User: A tyrosine on one strand of my target lies among several heavy-chain side chains of a designed antibody Fv. The target is a bacterial gamma-butyrobetaine hydroxylase-like N-terminal domain-containing protein.

Target sequence: MNKIKKIDIMPSGLVFLWEDKSDTFVEFKKLRDICPCAYCAGETDVFGNVYIGDGIKKSKLAYEINKIELVGHYAIQIFWKDNHSSGIYTFKLLKSLN

Starting design: VH: QVQLVESGGGVVQPGRSLRLSCAASGFTFRNYVMHWVRQAPGKGLEWVAVIAGPEGVTYYADSVKGRFTISRDNSKNTLYLQMNSLRAEDTAVYYCARVGTRGGRVLNGLDIWGQGTMVTVSS VL: DIQMTQSPSTLSASVGDRVTITCRASQSVYNLLAWYQQKPGKAPKLLIYKATNLHSGVPLRFSGSGSGTEFTLTISSLQPDDFATYYCQQSYDLETFGQGTKVEIK

Structure prediction before any mutation:
Amino acid sequence: MNKIKKIDIMPSGLVFLWEDKSDTFVEFKKLRDICPCAYCAGETDVFGNVYIGDGIKKSKLAYEINKIELVGHYAIQIFWKDNHSSGIYTFKLLKSLN
Amino acid sequence: QVQLVESGGGVVQPGRSLRLSCAASGFTFRNYVMHWVRQAPGKGLEWVAVIAGPEGVTYYADSVKGRFTISRDNSKNTLYLQMNSLRAEDTAVYYCARVGTRGGRVLNGLDIWGQGTMVTVSS
Amino acid sequence: DIQMTQSPSTLSASVGDRVTITCRASQSVYNLLAWYQQKPGKAPKLLIYKATNLHSGVPLRFSGSGSGTEFTLTISSLQPDDFATYYCQQSYDLETFGQGTKVEIK
Repeated sequence: MNKIKKIDIMPSGLVFLWEDKSDTFVEFKKLRDICPCAYCAGETDVFGNVYIGDGIKKSKLAYEINKIELVGHYAIQIFWKDNHSSGIYTFKLLKSLN
Repeated sequence: QVQLVESGGGVVQPGRSLRLSCAASGFTFRNYVMHWVRQAPGKGLEWVAVIAGPEGVTYYADSVKGRFTISRDNSKNTLYLQMNSLRAEDTAVYYCARVGTRGGRVLNGLDIWGQGTMVTVSS
Repeated sequence: DIQMTQSPSTLSASVGDRVTITCRASQSVYNLLAWYQQKPGKAPKLLIYKATNLHSGVPLRFSGSGSGTEFTLTISSLQPDDFATYYCQQSYDLETFGQGTKVEIK
């Protein structure tokens, strides 16, 4: 099980310290670009069209965070300054990014 | 309205397999962490399994690990529990449940439950 | 493995009584604890999430307190609708329910 020990907030990203003593650094841009929520990953509308994100260049605030919260034993939720927070980032996903 | 409906329960002999389904409606299913929880007749609640994230990361209780498989089909808004090598102690009502949200924040509590489906494992 | 122990297992009370149910974790679960109410033949209902937060639609007479290893569910003035079984659940390391507390009419 990918069990988190500590999460440090750095100027340009997050450092994840795992209980196996390894670490993973992920830049905020990368975290936002891979947001796993249905909206960011694209959804099929009632007409069968698939949207991959909103297709619009995001503001600077989309890459700055307000806070991070644990989701059970398996994930975190990131709260971005542009008020996006629907992404649930599993520790398996996060550890795979290094 | 938000709803979960389980199906697929029944009476089976030990060693057999059964697949449970949980139909979700009224919410964006793929955004929610989903659980199975069971309750043997006259007993307390026992957690069975969880599935989280778009890659479908799963965790299981020790009592079912290696025998049960939780999965989901986001295009059908359906959660599944494949139960293999069933034992008498697996006899229970099986509930699907979702991890709640409020104002986009995850609650870490199961806010919506189905009504349950009964699985009876007996000779 | 985290064990969750509820006390008491059964509680007899009268309408109007203050009821207190405790849940003890074998190690810290921080605030990752929820409380549920269940009536016979029905699915559980979420009462309290993250140890202290009242879920939407739950009467104000319910409250949760505690963190770490000791948690309490309190019903300030028991009502007829509150006779039920109550469960705590930790979600810090896998998931564990307490064994339940049945609240019965005295």

What holds the two together?

Expert: Nothing here is measured; every structure and every effect on binding is a model's prediction. H: and L: mark the binder's heavy and light chains, target residues have no prefix, and numbering is sequential along each chain.

That tyrosine is Tyr74, surrounded by H:Val33, H:Val50, H:Ala52 and H:Tyr59. CDR-H3 lies along the target's Glu69, Val71 and Gln77, CDR-H2 reaches Pro36 and Thr90, and CDR-L3 meets Lys3 and His73.

User: How does the mutant with H:Thr28→Arg and L:Asp93→Gly compare with the start?

Expert: It is predicted to bind more tightly, so it becomes the baseline on which further swaps are made. L:Asp93 gives up a salt bridge with Lys3, and the glycine only grazes His73. In CDR-H1, H:Thr28 brushes Ala38, while the arginine finds no lasting partner. H:Arg30 also leaves Ala38, and H:Glu55 loses its hydrogen bond to the Leu93 backbone. These losses don't explain the gain.

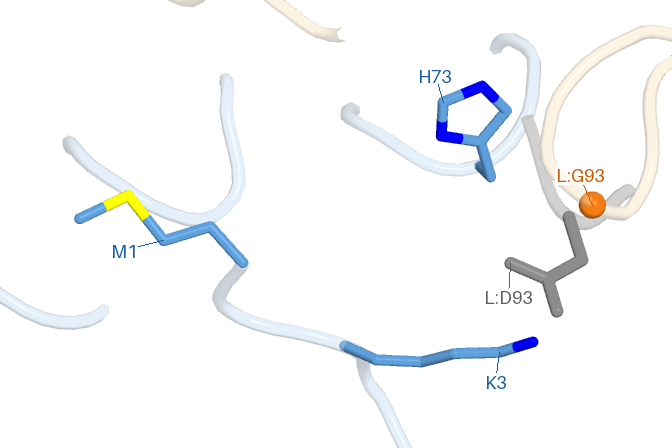
L:Asp93→Gly near Met1, Lys3 and His73, with the old side chain in gray, the new one in orange and target residues in blue. Throughout, dashed lines are the polar contacts of just the one model drawn; a bond that most other predictions lack is treated as absent in the text.

User: Is the predicted binding any worse after H:Tyr59→Arg, H:Arg105→Glu and L:Tyr92→Trp, or not?

Expert: Yes, it is predicted to be far worse, and the baseline stays. In the baseline, H:Tyr59 rests against Met1, His73 and Tyr74, and L:Tyr92 skims His73. H:Arg105, in CDR-H3, leans on Phe79 and forms a salt bridge with Glu69, despite the positive Lys67 nearby. The mutant cannot be placed reliably, so its contacts are unknown. Repulsion from Glu69 and lost aromatic packing are both plausible causes.

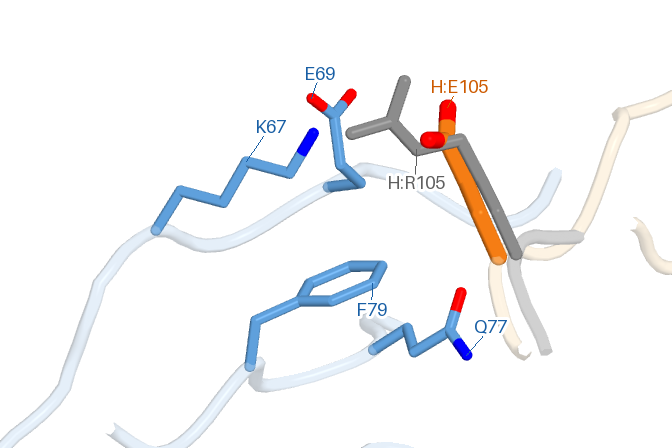
H:Arg105→Glu with the target's Lys67, Glu69, Gln77 and Phe79.

User: Is modelled binding gained or reduced with H:Pro54→Met and H:Arg105→Asp?

Expert: Reduced, in the prediction, so neither swap is kept. In CDR-H2, the methionine retains proline's contact with Pro36 and adds Ala41. The aspartate still touches Phe79 but cannot pair with Glu69. Losing that salt bridge probably outweighs any relief from moving a positive charge away from Lys67.

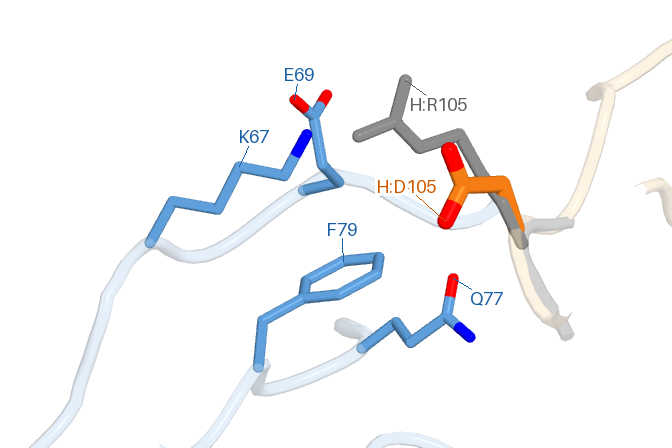
H:Arg105→Asp beside the target's Lys67, Glu69 and Phe79.

User: Evaluate H:Arg105→Tyr with L:Ser91→Leu: better, worse or equivalent?

Expert: A worse binder by prediction, and it is set aside. The tyrosine lies against Lys67 and Phe79 but offers Glu69 no charge. In CDR-L3, the backbone hydrogen bond between L:Ser91 and His73 disappears, leaving the leucine in faint contact with Gly72 and His73. Either lost polar interaction could be responsible.

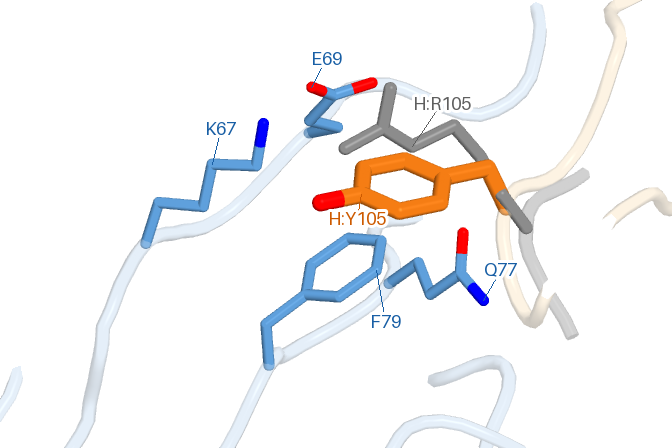
H:Arg105→Tyr with the target's Lys67, Glu69 and Phe79.

User: Does the mutant with H:Pro54→Arg and H:Arg102→Glu show enhanced or diminished predicted affinity?

Expert: Predicted affinity is enhanced, and both swaps enter the baseline. Where proline touches only Pro36, H:Arg54 also contacts Ala41 and hydrogen-bonds to the backbone of Ala41 and Gly42. A long hydrogen-bond donor suits exposed carbonyls, which may explain the gain. H:102 has no persistent target contact before or after, though its charge reversal could contribute.

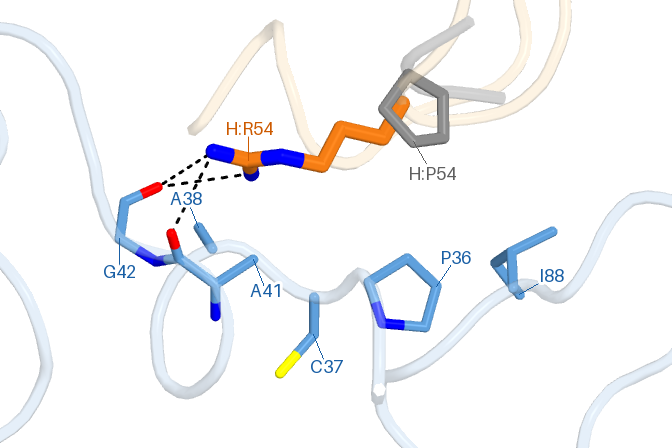
H:Pro54→Arg near the target's Pro36, Ala41 and Gly42.

User: Are H:Asn108→Met and L:Leu94→Thr predicted to strengthen or weaken binding?

Expert: They are predicted to weaken it greatly, so both are dropped. H:Asn108, in CDR-H3, hydrogen-bonds to the backbone of Leu70 and Gly72 while touching Val71. Methionine sits against Val71 and Gly72 but lacks the amide for those bonds, a likely source of the loss. L:94 only brushes His73 in either form, although neighbouring L:Glu95 loses its hydrogen bond to that histidine.

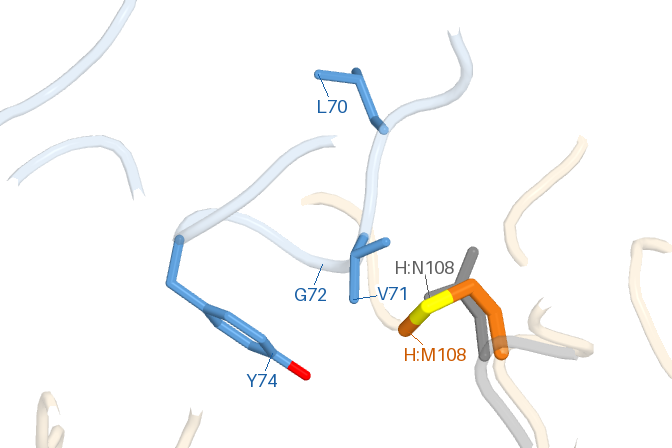
H:Asn108→Met with the target's Leu70, Val71, Gly72 and Tyr74.

User: Describe how the mutant with H:Arg30→Thr, H:Gly104→Phe and L:Gly93→Asn compares with the baseline.

Expert: It is expected to bind more weakly, and is not kept. The phenylalanine preserves H:Gly104's backbone hydrogen bond to Gln77 and adds contact with Ser85 and Ser86. However, H:Arg30 rests on Glu43, which threonine hardly reaches, and H:Arg54 loses its bond to the Ala41 backbone. L:Asn93 grazes His73 as glycine does, and Lys3 too. The added packing seems not to offset the losses.

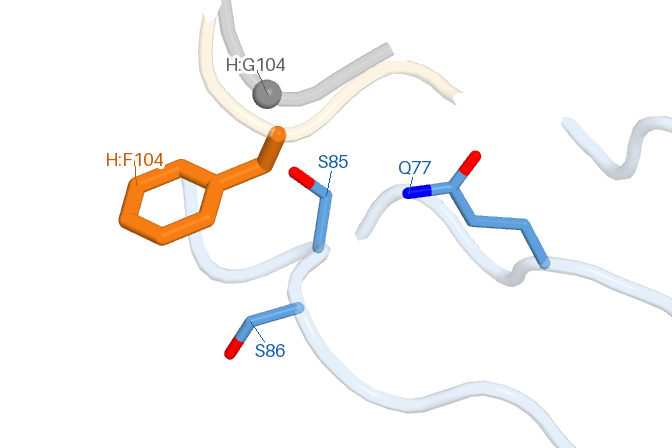
H:Gly104→Phe near the target's Gln77, Ser85 and Ser86.

User: Is the predicted binding any worse after H:Arg30→Tyr and H:Tyr59→Thr, or not?

Expert: No, it is computed to be about the same, and the baseline stands. H:30 trades contact with Glu43 for Ala38. H:Thr59 loses the tyrosine's contact with Tyr74, keeps Met1 and His73, and hydrogen-bonds to the latter. H:Trp47, L:Leu94 and the L:Gly93 backbone also engage His73, so gains there may balance the loss at Tyr74.

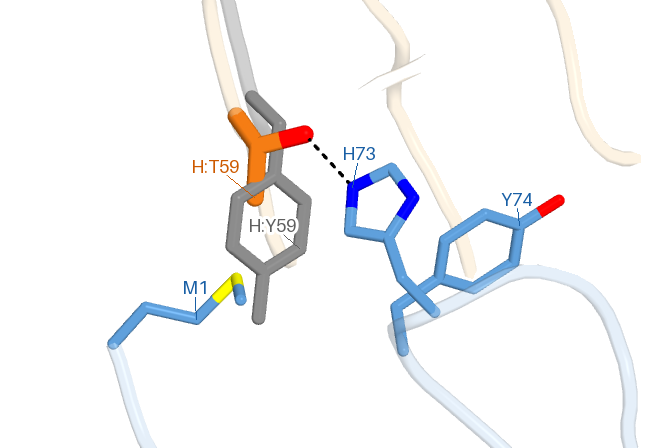
H:Tyr59→Thr with the target's Met1, His73 and Tyr74.

User: Is modelled binding gained or reduced with H:Val99→Phe, L:Leu32→Asn and L:Tyr92→Asn?

Expert: Modelled binding is reduced, so none is carried forward. H:Val99 scarcely meets Tyr74, whereas phenylalanine presses against Val71, Gly72 and Tyr74, and H:His35 gains a hydrogen bond to Tyr74. But both light-chain positions let go of Leu70, H:Gly104 loses its bond to Gln77, and H:Arg105 its salt bridge with Glu69. The bulky ring may displace CDR-H3, or the asparagines may be too small to cover Leu70.

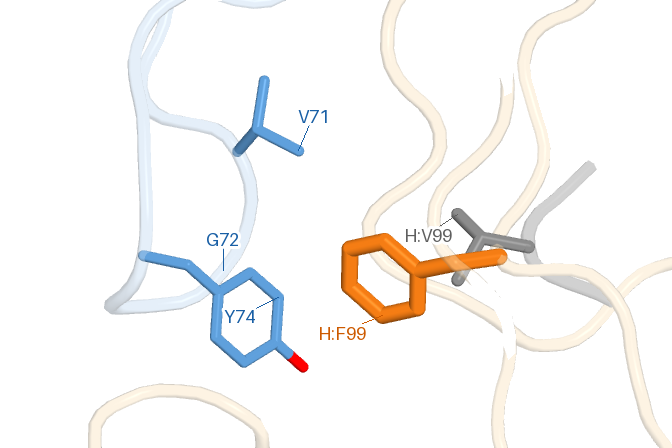
H:Val99→Phe beside the target's Val71, Gly72 and Tyr74.

User: Evaluate H:Arg105→Pro with L:Gly93→Tyr: better, worse or equivalent?

Expert: A far worse binder by prediction, leaving the baseline unchanged. No trustworthy arrangement of the complex emerges, so any reason is conjecture. Proline removes the charge that pairs with Glu69 and could distort CDR-H3 near Phe79. Tyrosine adds bulk where glycine just skims His73.

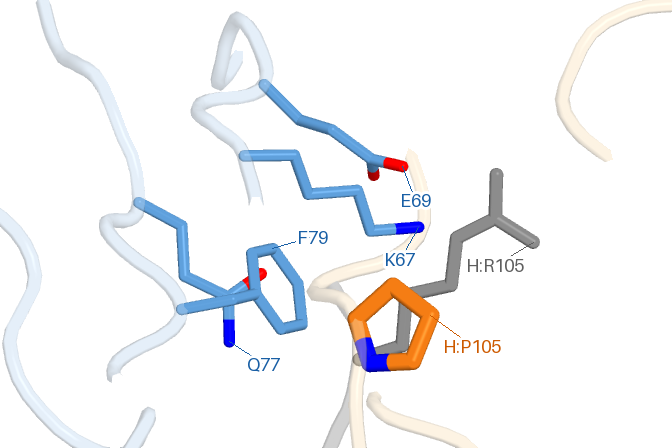
H:Arg105→Pro with the target's Lys67, Glu69, Gln77 and Phe79.

User: Do H:Arg30→Asn, H:Asn31→Phe and H:Arg54→Gln give enhanced or diminished predicted affinity?

Expert: Predicted affinity is diminished, and the mutant is set aside. H:Phe31 settles against Ala38 and Tyr39, where the original asparagine only brushes Ala38, but H:30 loses Glu43. H:Gln54 keeps Pro36 without arginine's hydrogen bonds to the Ala41 and Gly42 backbone. Glutamine can donate such bonds too, so reach or charge may be what it lacks.

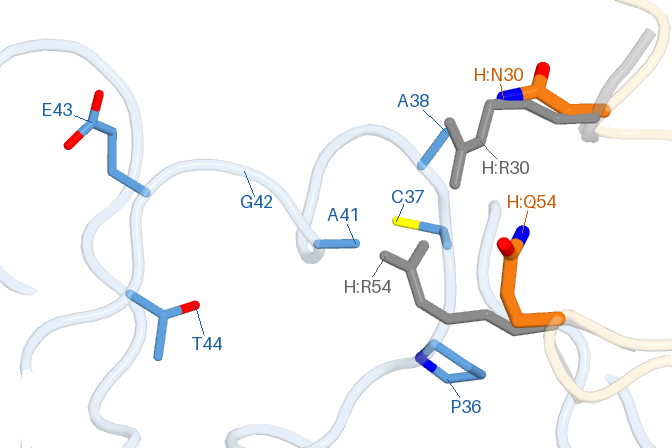
H:Arg54→Gln and H:Arg30→Asn near the target's Pro36, Ala38, Ala41, Gly42 and Glu43.

User: Are H:Arg54→Gln, L:Ser91→His and L:Leu94→Gly predicted to strengthen or weaken binding?

Expert: They are predicted to weaken it, so the baseline holds. Glutamine again loses the backbone bonds, and merely grazes Pro36, Cys37 and Ala38. L:His91 makes a backbone hydrogen bond with His73 that serine lacks in this baseline, and L:94 stays marginal. Because this mutant shares H:Arg54→Gln with the previous one, that swap is the likeliest cause, though it is not isolated.

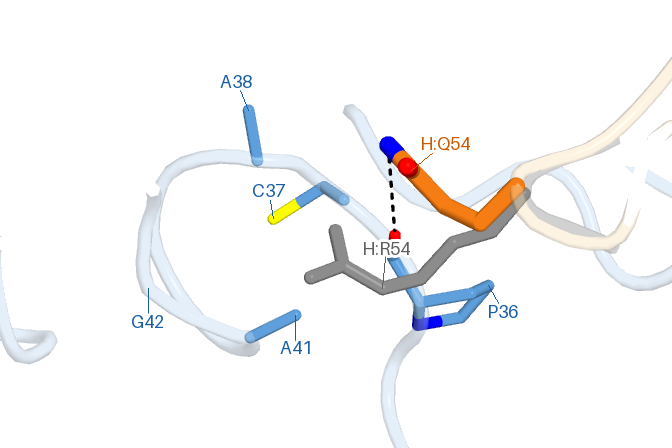
H:Arg54→Gln with the target's Pro36, Cys37, Ala38, Ala41 and Gly42.

User: Describe how the mutant with H:Arg28→Thr, H:Phe29→Ile and L:Leu32→Gln compares with the baseline.

Expert: It is predicted to bind more tightly, and becomes the baseline. In CDR-L1, glutamine keeps leucine's contact with Leu70 and adds a hydrogen bond to the Gly72 backbone. H:Arg28, which pairs with Glu43 in the outgoing baseline, reverts to a threonine that skims Asp45, Val46 and Phe47. H:29 makes no lasting contact either way, while H:Arg54 shifts from Ala41 toward Cys37, Ala38 and the Pro36 backbone. The glutamine's new bond is a plausible explanation, but the heavy-chain swaps may share the credit.

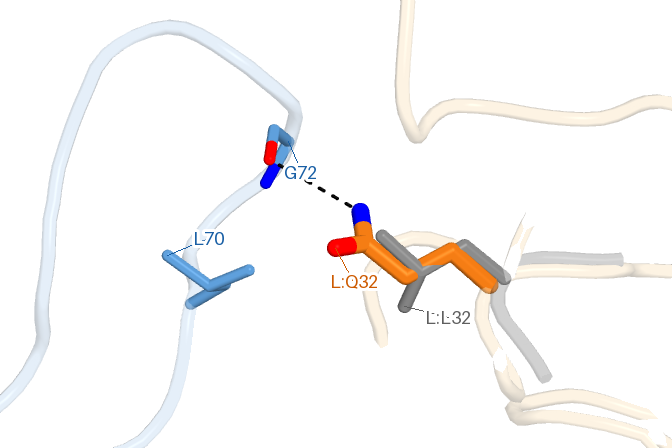
L:Leu32→Gln beside the target's Leu70 and Gly72.

User: Is the predicted binding any worse after H:Arg105→Asn and L:Ser91→Thr, or not?

Expert: Yes, it is predicted to be worse, and neither swap stays. Asparagine retains Phe79 but loses the salt bridge with Glu69, and L:Lys50 parts from that glutamate too. Threonine lacks the backbone bond to His73 that L:Ser91 makes in this baseline. Contact with Phe79 again appears insufficient to replace the charge pair.

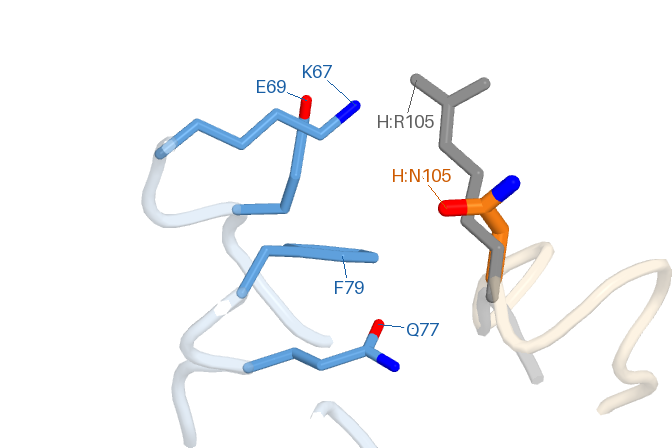
H:Arg105→Asn with the target's Lys67, Glu69 and Phe79.

User: Is modelled binding gained or reduced with L:Tyr92→Asn and L:Gly93→Asn?

Expert: Reduced, according to the prediction, so both are dropped. The original residues lightly touch Lys3 and His73, with the tyrosine also brushing Leu70. Both asparagines hydrogen-bond to Lys3, L:Asn92 through its backbone. These contacts don't explain the decline; the loop may prefer glycine's flexibility or tyrosine's bulk.

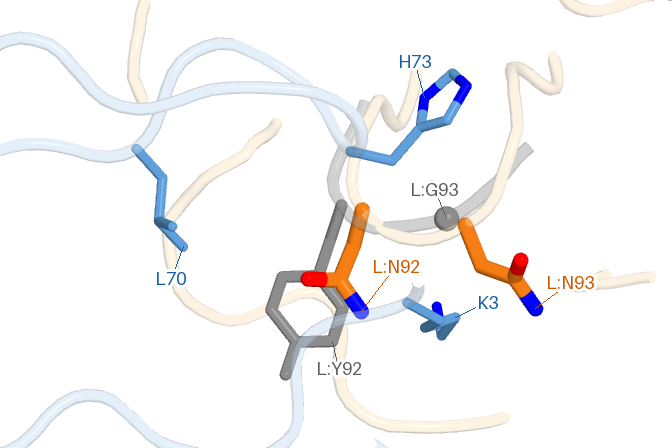
L:Tyr92→Asn and L:Gly93→Asn near the target's Lys3, Leu70 and His73.

User: Which design comes out best overall?

Expert: The current baseline, which differs from the start by H:Phe29→Ile, H:Pro54→Arg, H:Arg102→Glu, L:Leu32→Gln and L:Asp93→Gly. It is predicted to bind far better than the start, with moderate confidence in the modelled interface.

Its sequence: VH: QVQLVESGGGVVQPGRSLRLSCAASGFTIRNYVMHWVRQAPGKGLEWVAVIAGREGVTYYADSVKGRFTISRDNSKNTLYLQMNSLRAEDTAVYYCARVGTEGGRVLNGLDIWGQGTMVTVSS VL: DIQMTQSPSTLSASVGDRVTITCRASQSVYNQLAWYQQKPGKAPKLLIYKATNLHSGVPLRFSGSGSGTEFTLTISSLQPDDFATYYCQQSYGLETFGQGTKVEIK

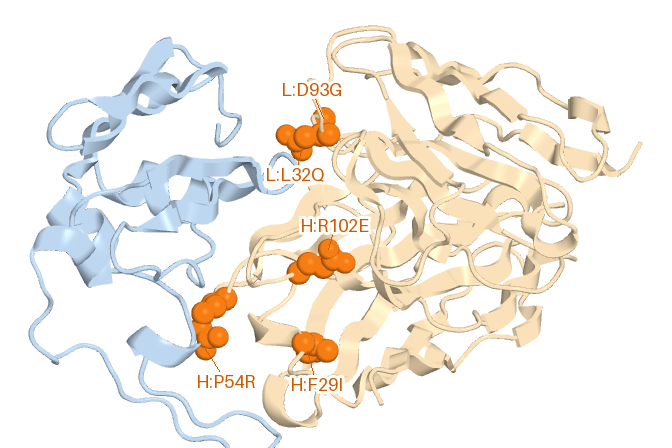
The whole final complex, with the target in pale blue, the binder in pale orange and side chains that differ from the start as orange spheres.

User: What does this target want from a binder?

Expert: The predictions favor a hydrophobic cradle for Tyr74, built from H:Val33, H:Val50, H:Ala52 and H:Tyr59, though threonine appears tolerated at H:59. Around it, they favor side chains that bond to the target's backbone: a long, positive arginine at H:54 for the stretch from Pro36 to Glu43, asparagine at H:108 for Leu70 and Gly72, and glutamine at L:32 for Gly72. They also favor positive charge facing Glu69, from H:Arg105 and L:Lys50, and a CDR-H3 backbone that keeps its bonds to Gln77.

Since the swaps come in groups, each preference is an inference. On that evidence, avoid acidic or neutral replacements for H:Arg105, methionine at H:108 and glutamine at H:54, and keep glycine at L:93. Extra aromatic packing is not favored when it comes with the loss of established hydrogen bonds or salt bridges.